Biochemist: The target is a bacterial phosphoesterase, and the binder is an antibody Fv, numbered sequentially along each chain.

Target: MKIGVLSDTHLHSLDAGSKLASKLLNGPFTDVDVILHAGDCVFTDLENCFYPIPWYGVRGNMDVGQATLPVSRVLDLGGKKIGMIHGWGSGCDIETHVLDYFADCHLDVLIFGHSHRPVCRQLNNMLLLNPGSPTDRRSAPYHTVALLNIESDAVTAEIIRIDNRVTSKHYEKG

Starting design: VH: EVQLQQSGADLVKPGASVKLSCTASGFSITEHRIHWVKQRPEQGLEWIGRIRTRSQEIKYDPKFQGKATITTDTSSNTAYLQLSSLTSEDTAVYYCASSDPGGEYAMHYWGQGTSVTVSS VL: DIQMTQSPASLSASVGETVTITCRASGNVYIFSAWYQQKQGKSPQLLVYSAVTLADGVPSRFSGSGSGTQYSLKINSLQPEDFGSYYCQHAIGYPLTFGGGTKLEIK

Here is the predicted structure of the unmutated complex.
């Protein structure tokens, strides 16, 4: 199972959403089975730019008034448990907050956003993943998304740079 | 049906201790966080503390440190609040409540409350 | 510690009126606020969580709003069963704290 992961898109128009979707679907998100968005979508119709691919989103701090977006999710995908929340706070506090939020859950993957900085590392048999932002990198060196690959016995992820050329950083569990 | 059933009212003397119970039905307390909340007569709500039942991690409001002790018995699906060295300020209704695992700390389910009256 | 300052402390209104109760947090609670209703002699019941999300079974005449430090509960077209006490809560960190409450009375 191949999962496209993005966050903090901060888009304000259909035109910008369509351009991002075209870039990803013709590039790193070619043949993905599912798309996960870790919040601060802002443009609520971004999901429709990826139709018909299944889409799961969560509410970020900039998704004001989106009562139908859940604050968090726990998904069963490819036989693995995936927790997803946008996150809050600043600096290294963000990871502490999201880990505490899910402390009572058994997760194979924890996905978050908010910092706009990519993270992909193993933590106690759980993959901790932040895709960064494809459109608003802030202080991060590149605009990024992530690919999450789920096999029967393995979970791996890649951070993919999407500036002018697609470049991946491959991260593995274990 | 999800329910939190609390023990009955207690009339106790100053200096004594009391142990209140809160039994869950329709869910396992190992899947939730159990909170205790105090409400004095004609007053608002005060959070006492909570337990993460699976890990047994407990947090208290500092105001209740040494006054309150939260425990659980997973085999009976029951949480407990023990109050020690009772004074008239401990006269209140005590609620148990649950919040979802891996969720925010909003309390989705509440027990009916247990009245504790401390009278000399 | 984050404190929740709730206003007004009491409110008198008639059936059919629209009322708004406000709550200010002493620090940023992002979107993690909740609202509870407590009727006389009963336990509190969750109305709203995550600032805007209605709890199961709560009528659509209730709505929550706000972010950061400012939060509101709005009740449109008051019904007889809506009279009672209302409490806000931050739902993000420890200790958890409630607002001082608003007693909503029939006029």
């Amino acid at each position: 199972m191949k999962i496209g992961v993005l966050s903090d898109t901060h888009l304000h128009s259909l035109d910008a959403g369509s351009k991002l979707a075209s870039k990803l679907l013709n590039g790193p998100f070619t043949d993905v089975d599912v798309i996960l968005h870790a919040g601060d979508c802002v443009f609520t119709d971004l999901e429709n730019c990826f139709y018909p691919i299944p889409w799961y989103g969560v509410r970020g701090n900039m998704d004001v008034g989106q009562a139908t977006l859940p604050v968090s999710r726990v998904l069963d995908l490819g036989g693995k448990k995936i927790g997803m929340i946008h996150g809050w706070g600043s600096g290294c506090d963000i990871e502490t907050h999201v880990l505490d939020y899910f402390a009572d859950c058994h997760l194979d993957v924890l996905i978050f956003g908010h910092s706009h900085r990519p993270v992909c590392r193993q933590l106690n048999n759980m993959l901790l993943l932040n895709p960064g932002s494809p459109t608003d990198r802030r202080s991060a060196p590149y605009h990024t998304v992530a690919l999450l690959n789920i096999e029967s016995d393995a979970v791996t992820a890649e951070i993919i740079r999407i500036d002018n050329r697609v470049t991946s950083k491959h991260y593995e569990k274990g | 049906e999800v329910q939190l059933q609390q023990s009955g009212a207690d009339l106790v003397k100053p200096g004594a201790s009391v142990k209140l119970s809160c039994t869950a039905s329709g869910f396992s307390i190992t899947e939730h966080r159990i909170h205790w909340v105090k409400q004095r007569p004609e007053q608002g709500l005060e959070w006492i503390g909570r337990i993460r039942t699976r890990s047994q991690e407990i947090k208290y409001d500092p105001k209740f440190q040494g006054k309150a002790t939260i425990t659980t018995d997973t085999s009976s699906n029951t949480a407990y609040l023990q109050l020690s060295s009772l004074t008239s300020e401990d006269t209140a209704v005590y609620y148990c409540a649950s919040s979802d695992p891996g969720g925010e700390y909003a309390m989705h389910y509440w027990g009916q409350g247990t009245s504790v009256t401390v009278s000399s | 510690d984050i404190q929740m300052t709730q206003s007004p402390a009491s409110l008198s209104a008639s059936v059919g009126e629209t009322v708004t109760i406000t709550c200010r947090a002493s620090g940023n609670v992002y979107i993690f606020s909740a609202w509870y209703q407590q009727k006389q002699g009963k336990s509190p019941q969750l109305l709203v969580y995550s600032a805007v999300t209605l709890a199961d079974g709560v009528p659509s005449r209730f709505s929550g709003s706000g972010s950061g430090t400012q939060y509101s509960l709005k009740i449109n077209s008051l019904q007889p069963e809506d009279f009672g006490s209302y409490y806000c809560q931050h739902a993000i960190g420890y200790p958890l704290t409630f607002g001082g409450g608003t007693k909503l009375e029939i006029k």

What does the site look like?

Structural biologist: It combines a helix carrying His97, Asp100, Tyr101 and Phe102, a strand bearing Val74, and loops presenting Arg59, Val64, Val71, Trp88 and Asp104. All structures and effects on binding here come from prediction, with none measured in a laboratory.

Biochemist: What happens with heavy arginine 52 to asparagine plus light serine 50 to methionine?

Structural biologist: The variant scores far below the start. Heavy Arg52 originally makes a salt bridge and a hydrogen bond with target Asp100, while light Ser50's backbone bonds to target Arg59. Asparagine cannot supply that charge, but the variant has no reliable pose, and neither swap can be blamed alone.

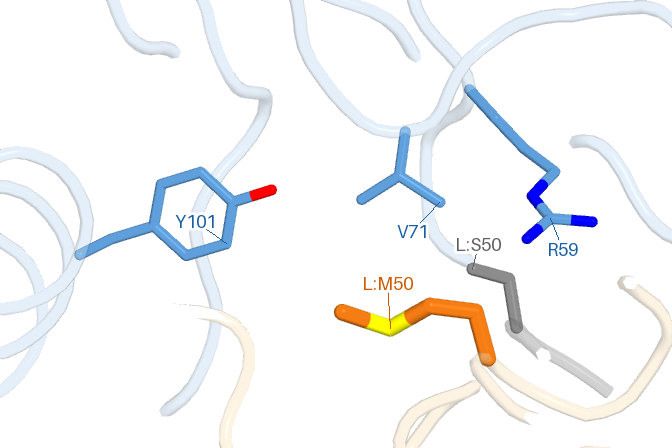
Light serine 50 to methionine near target Arg59, Val71 and Tyr101, with the old side chain gray, the new one orange and target residues blue. Throughout, dashed lines are the polar contacts of just the one model drawn; the description keeps to bonds found in a majority of the models.

Biochemist: And heavy glycine 103 to glutamate with light threonine 53 to aspartate?

Structural biologist: Predicted affinity decreases. Heavy Gly103 only grazes target Tyr101, and light Thr53 hydrogen-bonds to target Arg59. Aspartate could in principle pair with that arginine, but the model is too uncertain to show it.

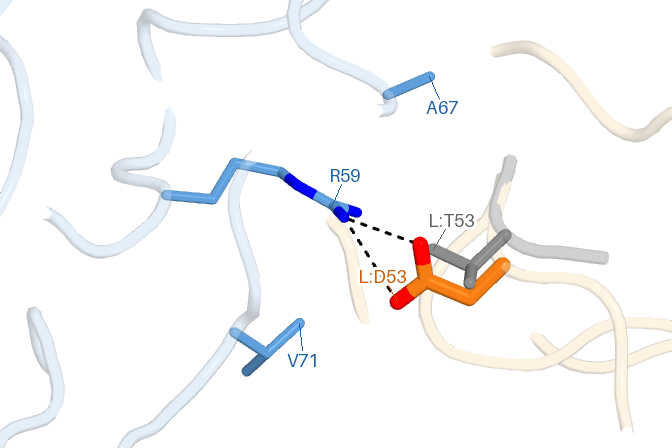
Light threonine 53 to aspartate near target Arg59, Ala67 and Val71.

Biochemist: What about heavy glycine 103 to serine alone?

Structural biologist: That is predicted to weaken binding, again without a dependable pose. Losing glycine's faint contact explains little. Perhaps the loop needs its flexibility, or lacks room for a side chain.

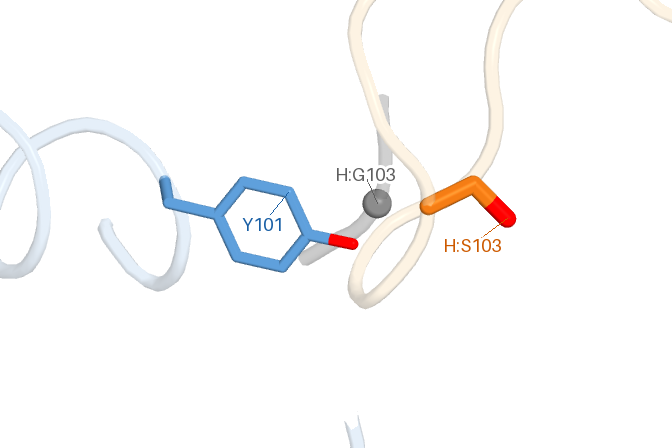
Heavy glycine 103 to serine beside target Tyr101.

Biochemist: Suppose heavy glycine 103 to glutamate comes with light isoleucine 31 to leucine.

Structural biologist: Predicted affinity is lower. Light Ile31 rests against target Arg59 and Val71, and leucine's placement is uncertain. Replacing the glycine could account for the drop, so this says little about leucine.

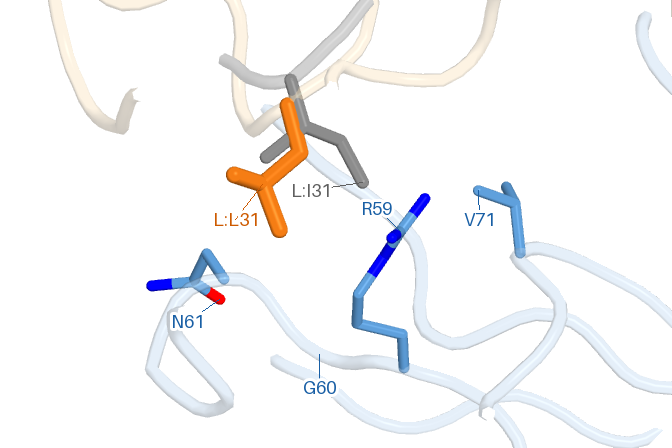
Light isoleucine 31 to leucine near target Arg59, Gly60, Asn61 and Val71.

Biochemist: And heavy glycine 103 to glutamine with light isoleucine 92 to phenylalanine?

Structural biologist: The modelled interface deteriorates sharply. Light Ile92 lies against target Trp88, where a ring might be too bulky. However, the glycine changes too, and no trustworthy pose emerges.

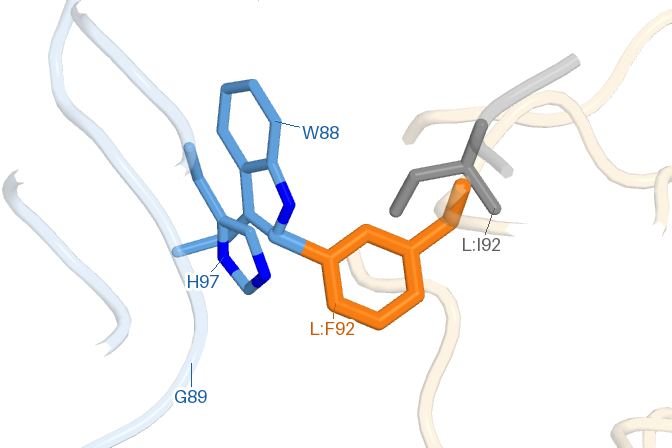
Light isoleucine 92 to phenylalanine near target Trp88, Gly89 and His97.

Biochemist: How do heavy arginine 33 to leucine and heavy serine 55 to lysine fare?

Structural biologist: They score below the start, which remains the working design. Heavy Arg33 forms a salt bridge with target Asp104 and bonds to the backbone of target Tyr101, whereas heavy Ser55 has no lasting contact. Losing arginine's interactions is a plausible cause, though the swaps are untested separately and the pose is unresolved.

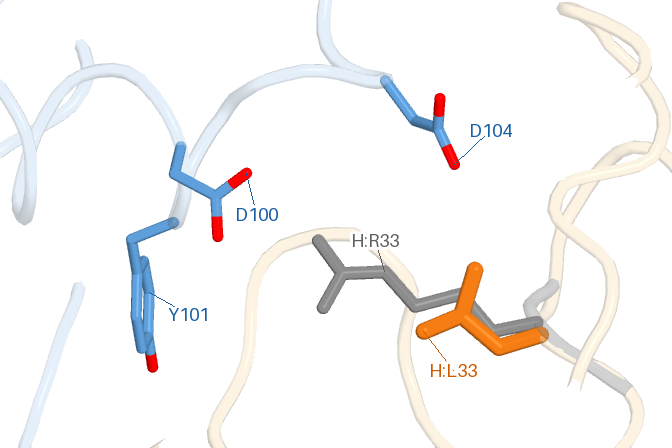
Heavy arginine 33 to leucine near target Asp100, Tyr101 and Asp104.

Biochemist: What about heavy glycine 102 to leucine with light threonine 53 to asparagine?

Structural biologist: Predicted affinity increases, and both enter the working design. Where glycine only skims the surface, heavy Leu102 nestles against target Val74, Tyr101 and Phe102, a hydrophobic patch suited to it. Light Asn53 keeps the hydrogen bond to target Arg59 and adds one to the backbone of target Ala67. Either or both could be responsible.

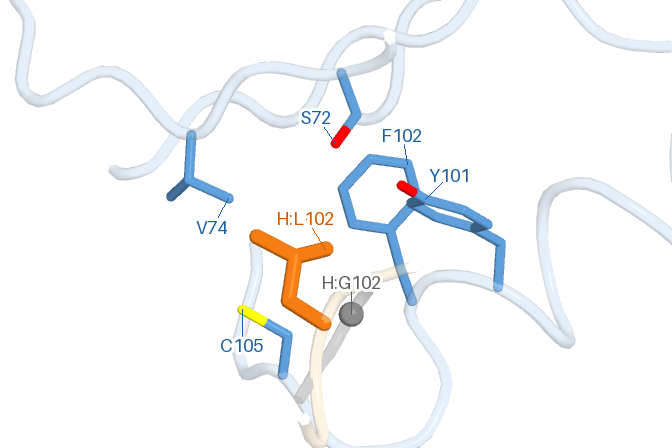
Heavy glycine 102 to leucine near target Ser72, Val74, Tyr101, Phe102 and Cys105.

Biochemist: From there, heavy arginine 52 to serine?

Structural biologist: It scores below the working design. Serine hydrogen-bonds to target Asp104 but gives up both of arginine's links to target Asp100. New contacts elsewhere, including heavy Arg33 bonding to that aspartate's backbone, apparently cannot compensate. This acidic stretch seems to favor a positive partner.

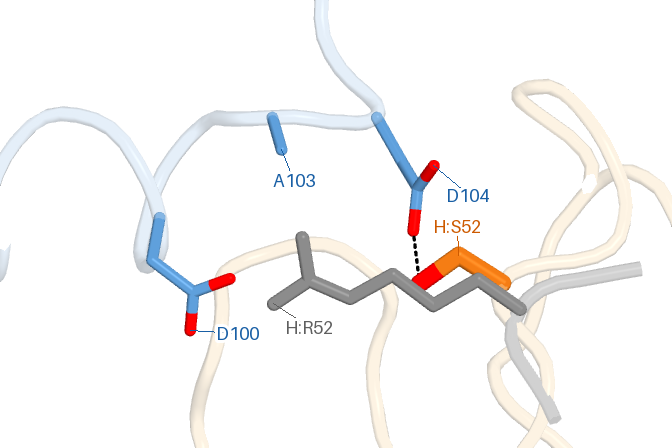
Heavy arginine 52 to serine near target Asp100, Ala103 and Asp104.

Biochemist: And heavy tyrosine 105 to arginine?

Structural biologist: Predicted affinity is essentially unchanged, so tyrosine stays. Its hydrogen bond to target Asp100 becomes a salt bridge, and heavy Leu102 gains a backbone bond to target Tyr101. With arginines already nearby, another may add little.

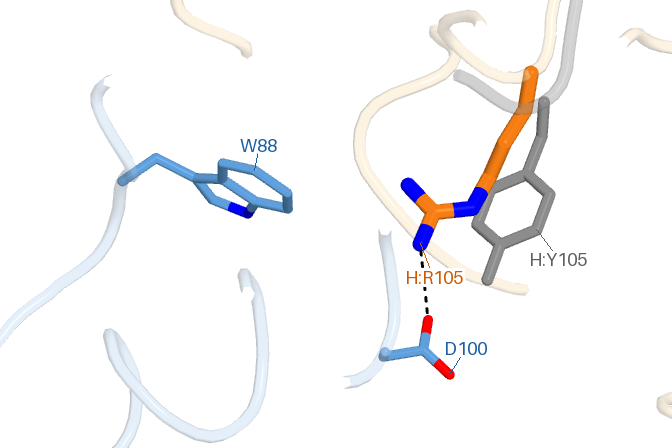
Heavy tyrosine 105 to arginine near target Trp88 and Asp100.

Biochemist: What does light isoleucine 92 to alanine do?

Structural biologist: The modelled interface improves, and alanine is kept. Side-chain packing against target Trp88 gives way to a hydrogen bond from the binder's backbone, while light Tyr30 gains packing against target Gly89. The smaller residue probably lets the loop approach more closely.

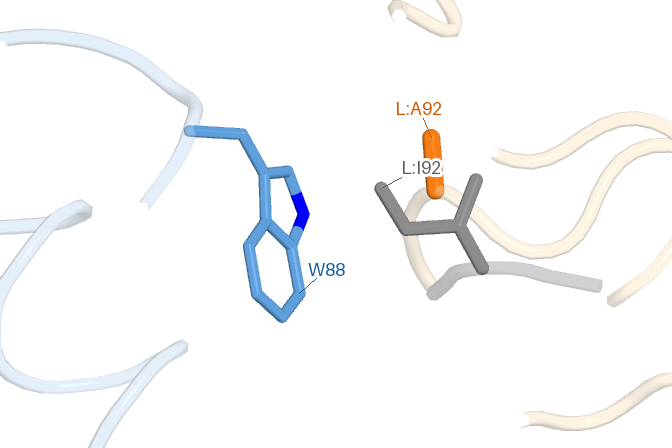
Light isoleucine 92 to alanine beside target Trp88.

Biochemist: And light alanine 51 to valine?

Structural biologist: Predicted affinity is higher, so valine joins the working design. Alanine just brushes target Val64, and valine makes no consistent contact in this model. Neighboring light Val52 gains packing against target Gly65, hinting at a loop adjustment, but the contacts leave the gain largely unexplained.

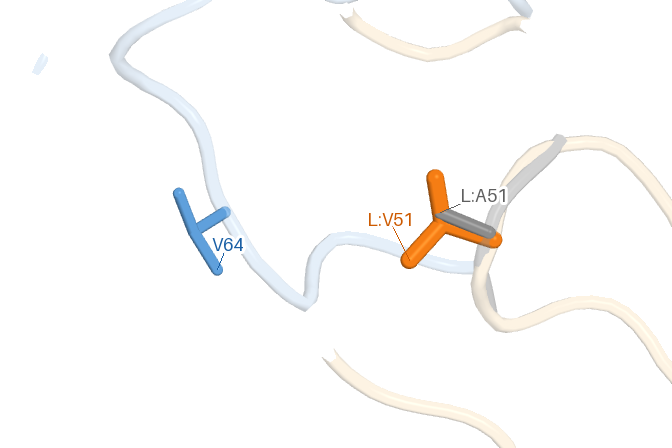
Light alanine 51 to valine near target Val64.

Biochemist: What about light isoleucine 31 to leucine, now by itself?

Structural biologist: It scores above the working design and is carried forward. Isoleucine at this stage packs only against target Val71. Leucine, branching farther from the backbone, also reaches target Arg59 and Val64, and light Phe32 gains contact with target Val71. The earlier pairing may have masked this benefit, although the surrounding design has also changed.

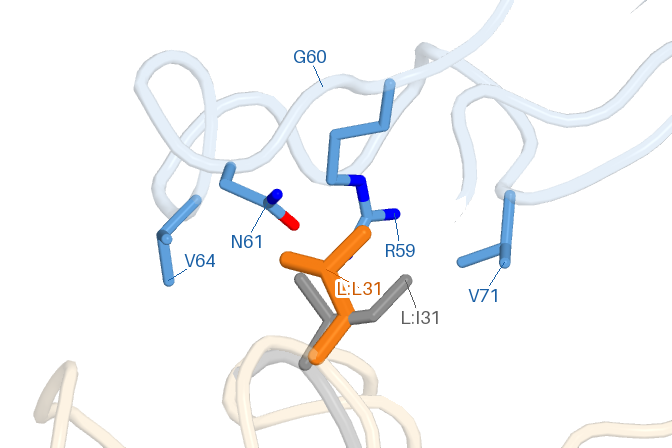
Light isoleucine 31 to leucine near target Arg59, Gly60, Asn61, Val64 and Val71.

Biochemist: Then light leucine 31 to phenylalanine?

Structural biologist: The swap is predicted to weaken binding, so leucine remains. The ring keeps target Arg59 and Val71 and adds Gly60 and Asn61, but loses Val64. Light Phe32 also leaves target Val71, and heavy Leu102 loses its backbone bond to target Tyr101. The extra bulk may shift the whole fit.

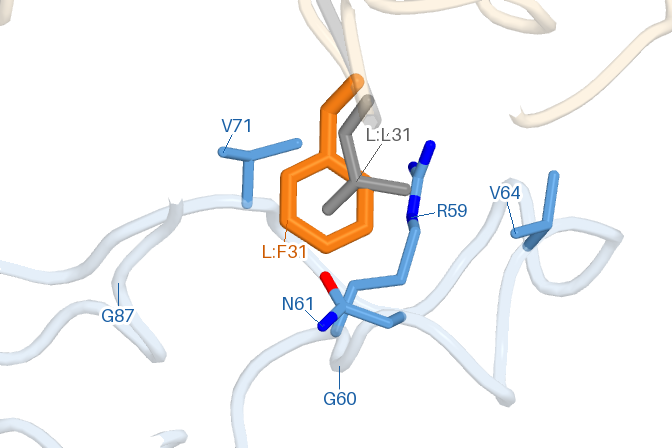
Light leucine 31 to phenylalanine near target Arg59, Gly60, Asn61, Val64, Val71 and Gly87.

Biochemist: And heavy glutamate 104 to glycine with light glycine 93 to aspartate?

Structural biologist: Predicted affinity increases, and both are kept. Heavy position 104 has only marginal contact before or after, while light Asp93 hydrogen-bonds to target His97 where glycine had no stable partner. Heavy Arg33 trades its bond to target Tyr101 for a salt bridge with target Asp100. Heavy Arg52 leaves that aspartate for the backbone of target Ala103, and heavy Tyr105 settles against target Trp88. Removing a negative charge near an acidic surface may help, but neither swap is isolated.

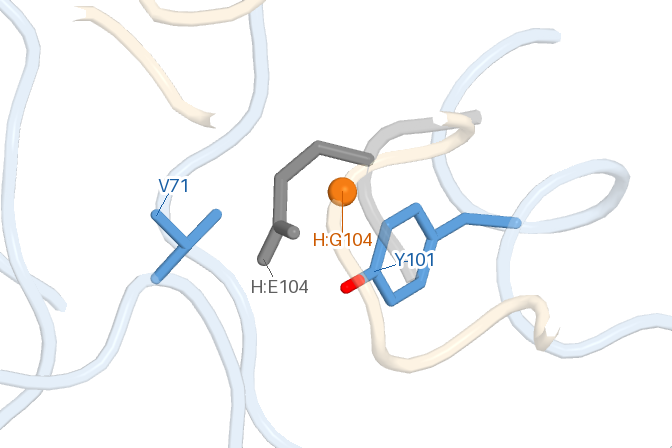
Heavy glutamate 104 to glycine near target Val71 and Tyr101.

Biochemist: Which design comes out best overall?

Structural biologist: That one, which scores far above the start and has a confidently predicted interface.

Final design: VH: EVQLQQSGADLVKPGASVKLSCTASGFSITEHRIHWVKQRPEQGLEWIGRIRTRSQEIKYDPKFQGKATITTDTSSNTAYLQLSSLTSEDTAVYYCASSDPLGGYAMHYWGQGTSVTVSS VL: DIQMTQSPASLSASVGETVTITCRASGNVYLFSAWYQQKQGKSPQLLVYSVVNLADGVPSRFSGSGSGTQYSLKINSLQPEDFGSYYCQHAADYPLTFGGGTKLEIK

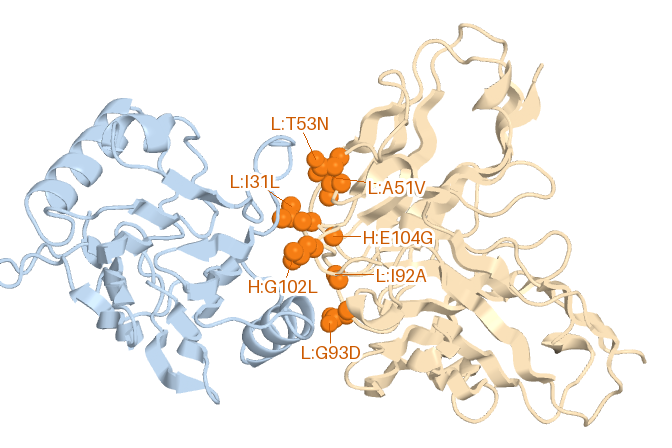
The final complex, with the target pale blue, the binder pale orange and side chains differing from the start as orange spheres.

Biochemist: So what does this target want from a binder?

Structural biologist: The predictions favor positive charge facing target Asp100 and Asp104, supplied by heavy Arg33, Arg50 and Arg52. They favor aliphatic side chains on the hydrophobic patches: heavy Leu102 against target Val74, Tyr101 and Phe102, and light Leu31 and Val51 around target Val64. Aromatic light Tyr30, light Phe32 and heavy Tyr105 surround target Trp88, with small light Ala92 bonding through its backbone. Polar light Asn53 and Asp93 provide hydrogen bonds to target Arg59 and His97 respectively, though each arrives with another swap.

The predictions argue against replacing heavy Gly103, removing the charge at heavy 52 and probably heavy 33, or putting bulky side chains at light 92 and a ring at light 31.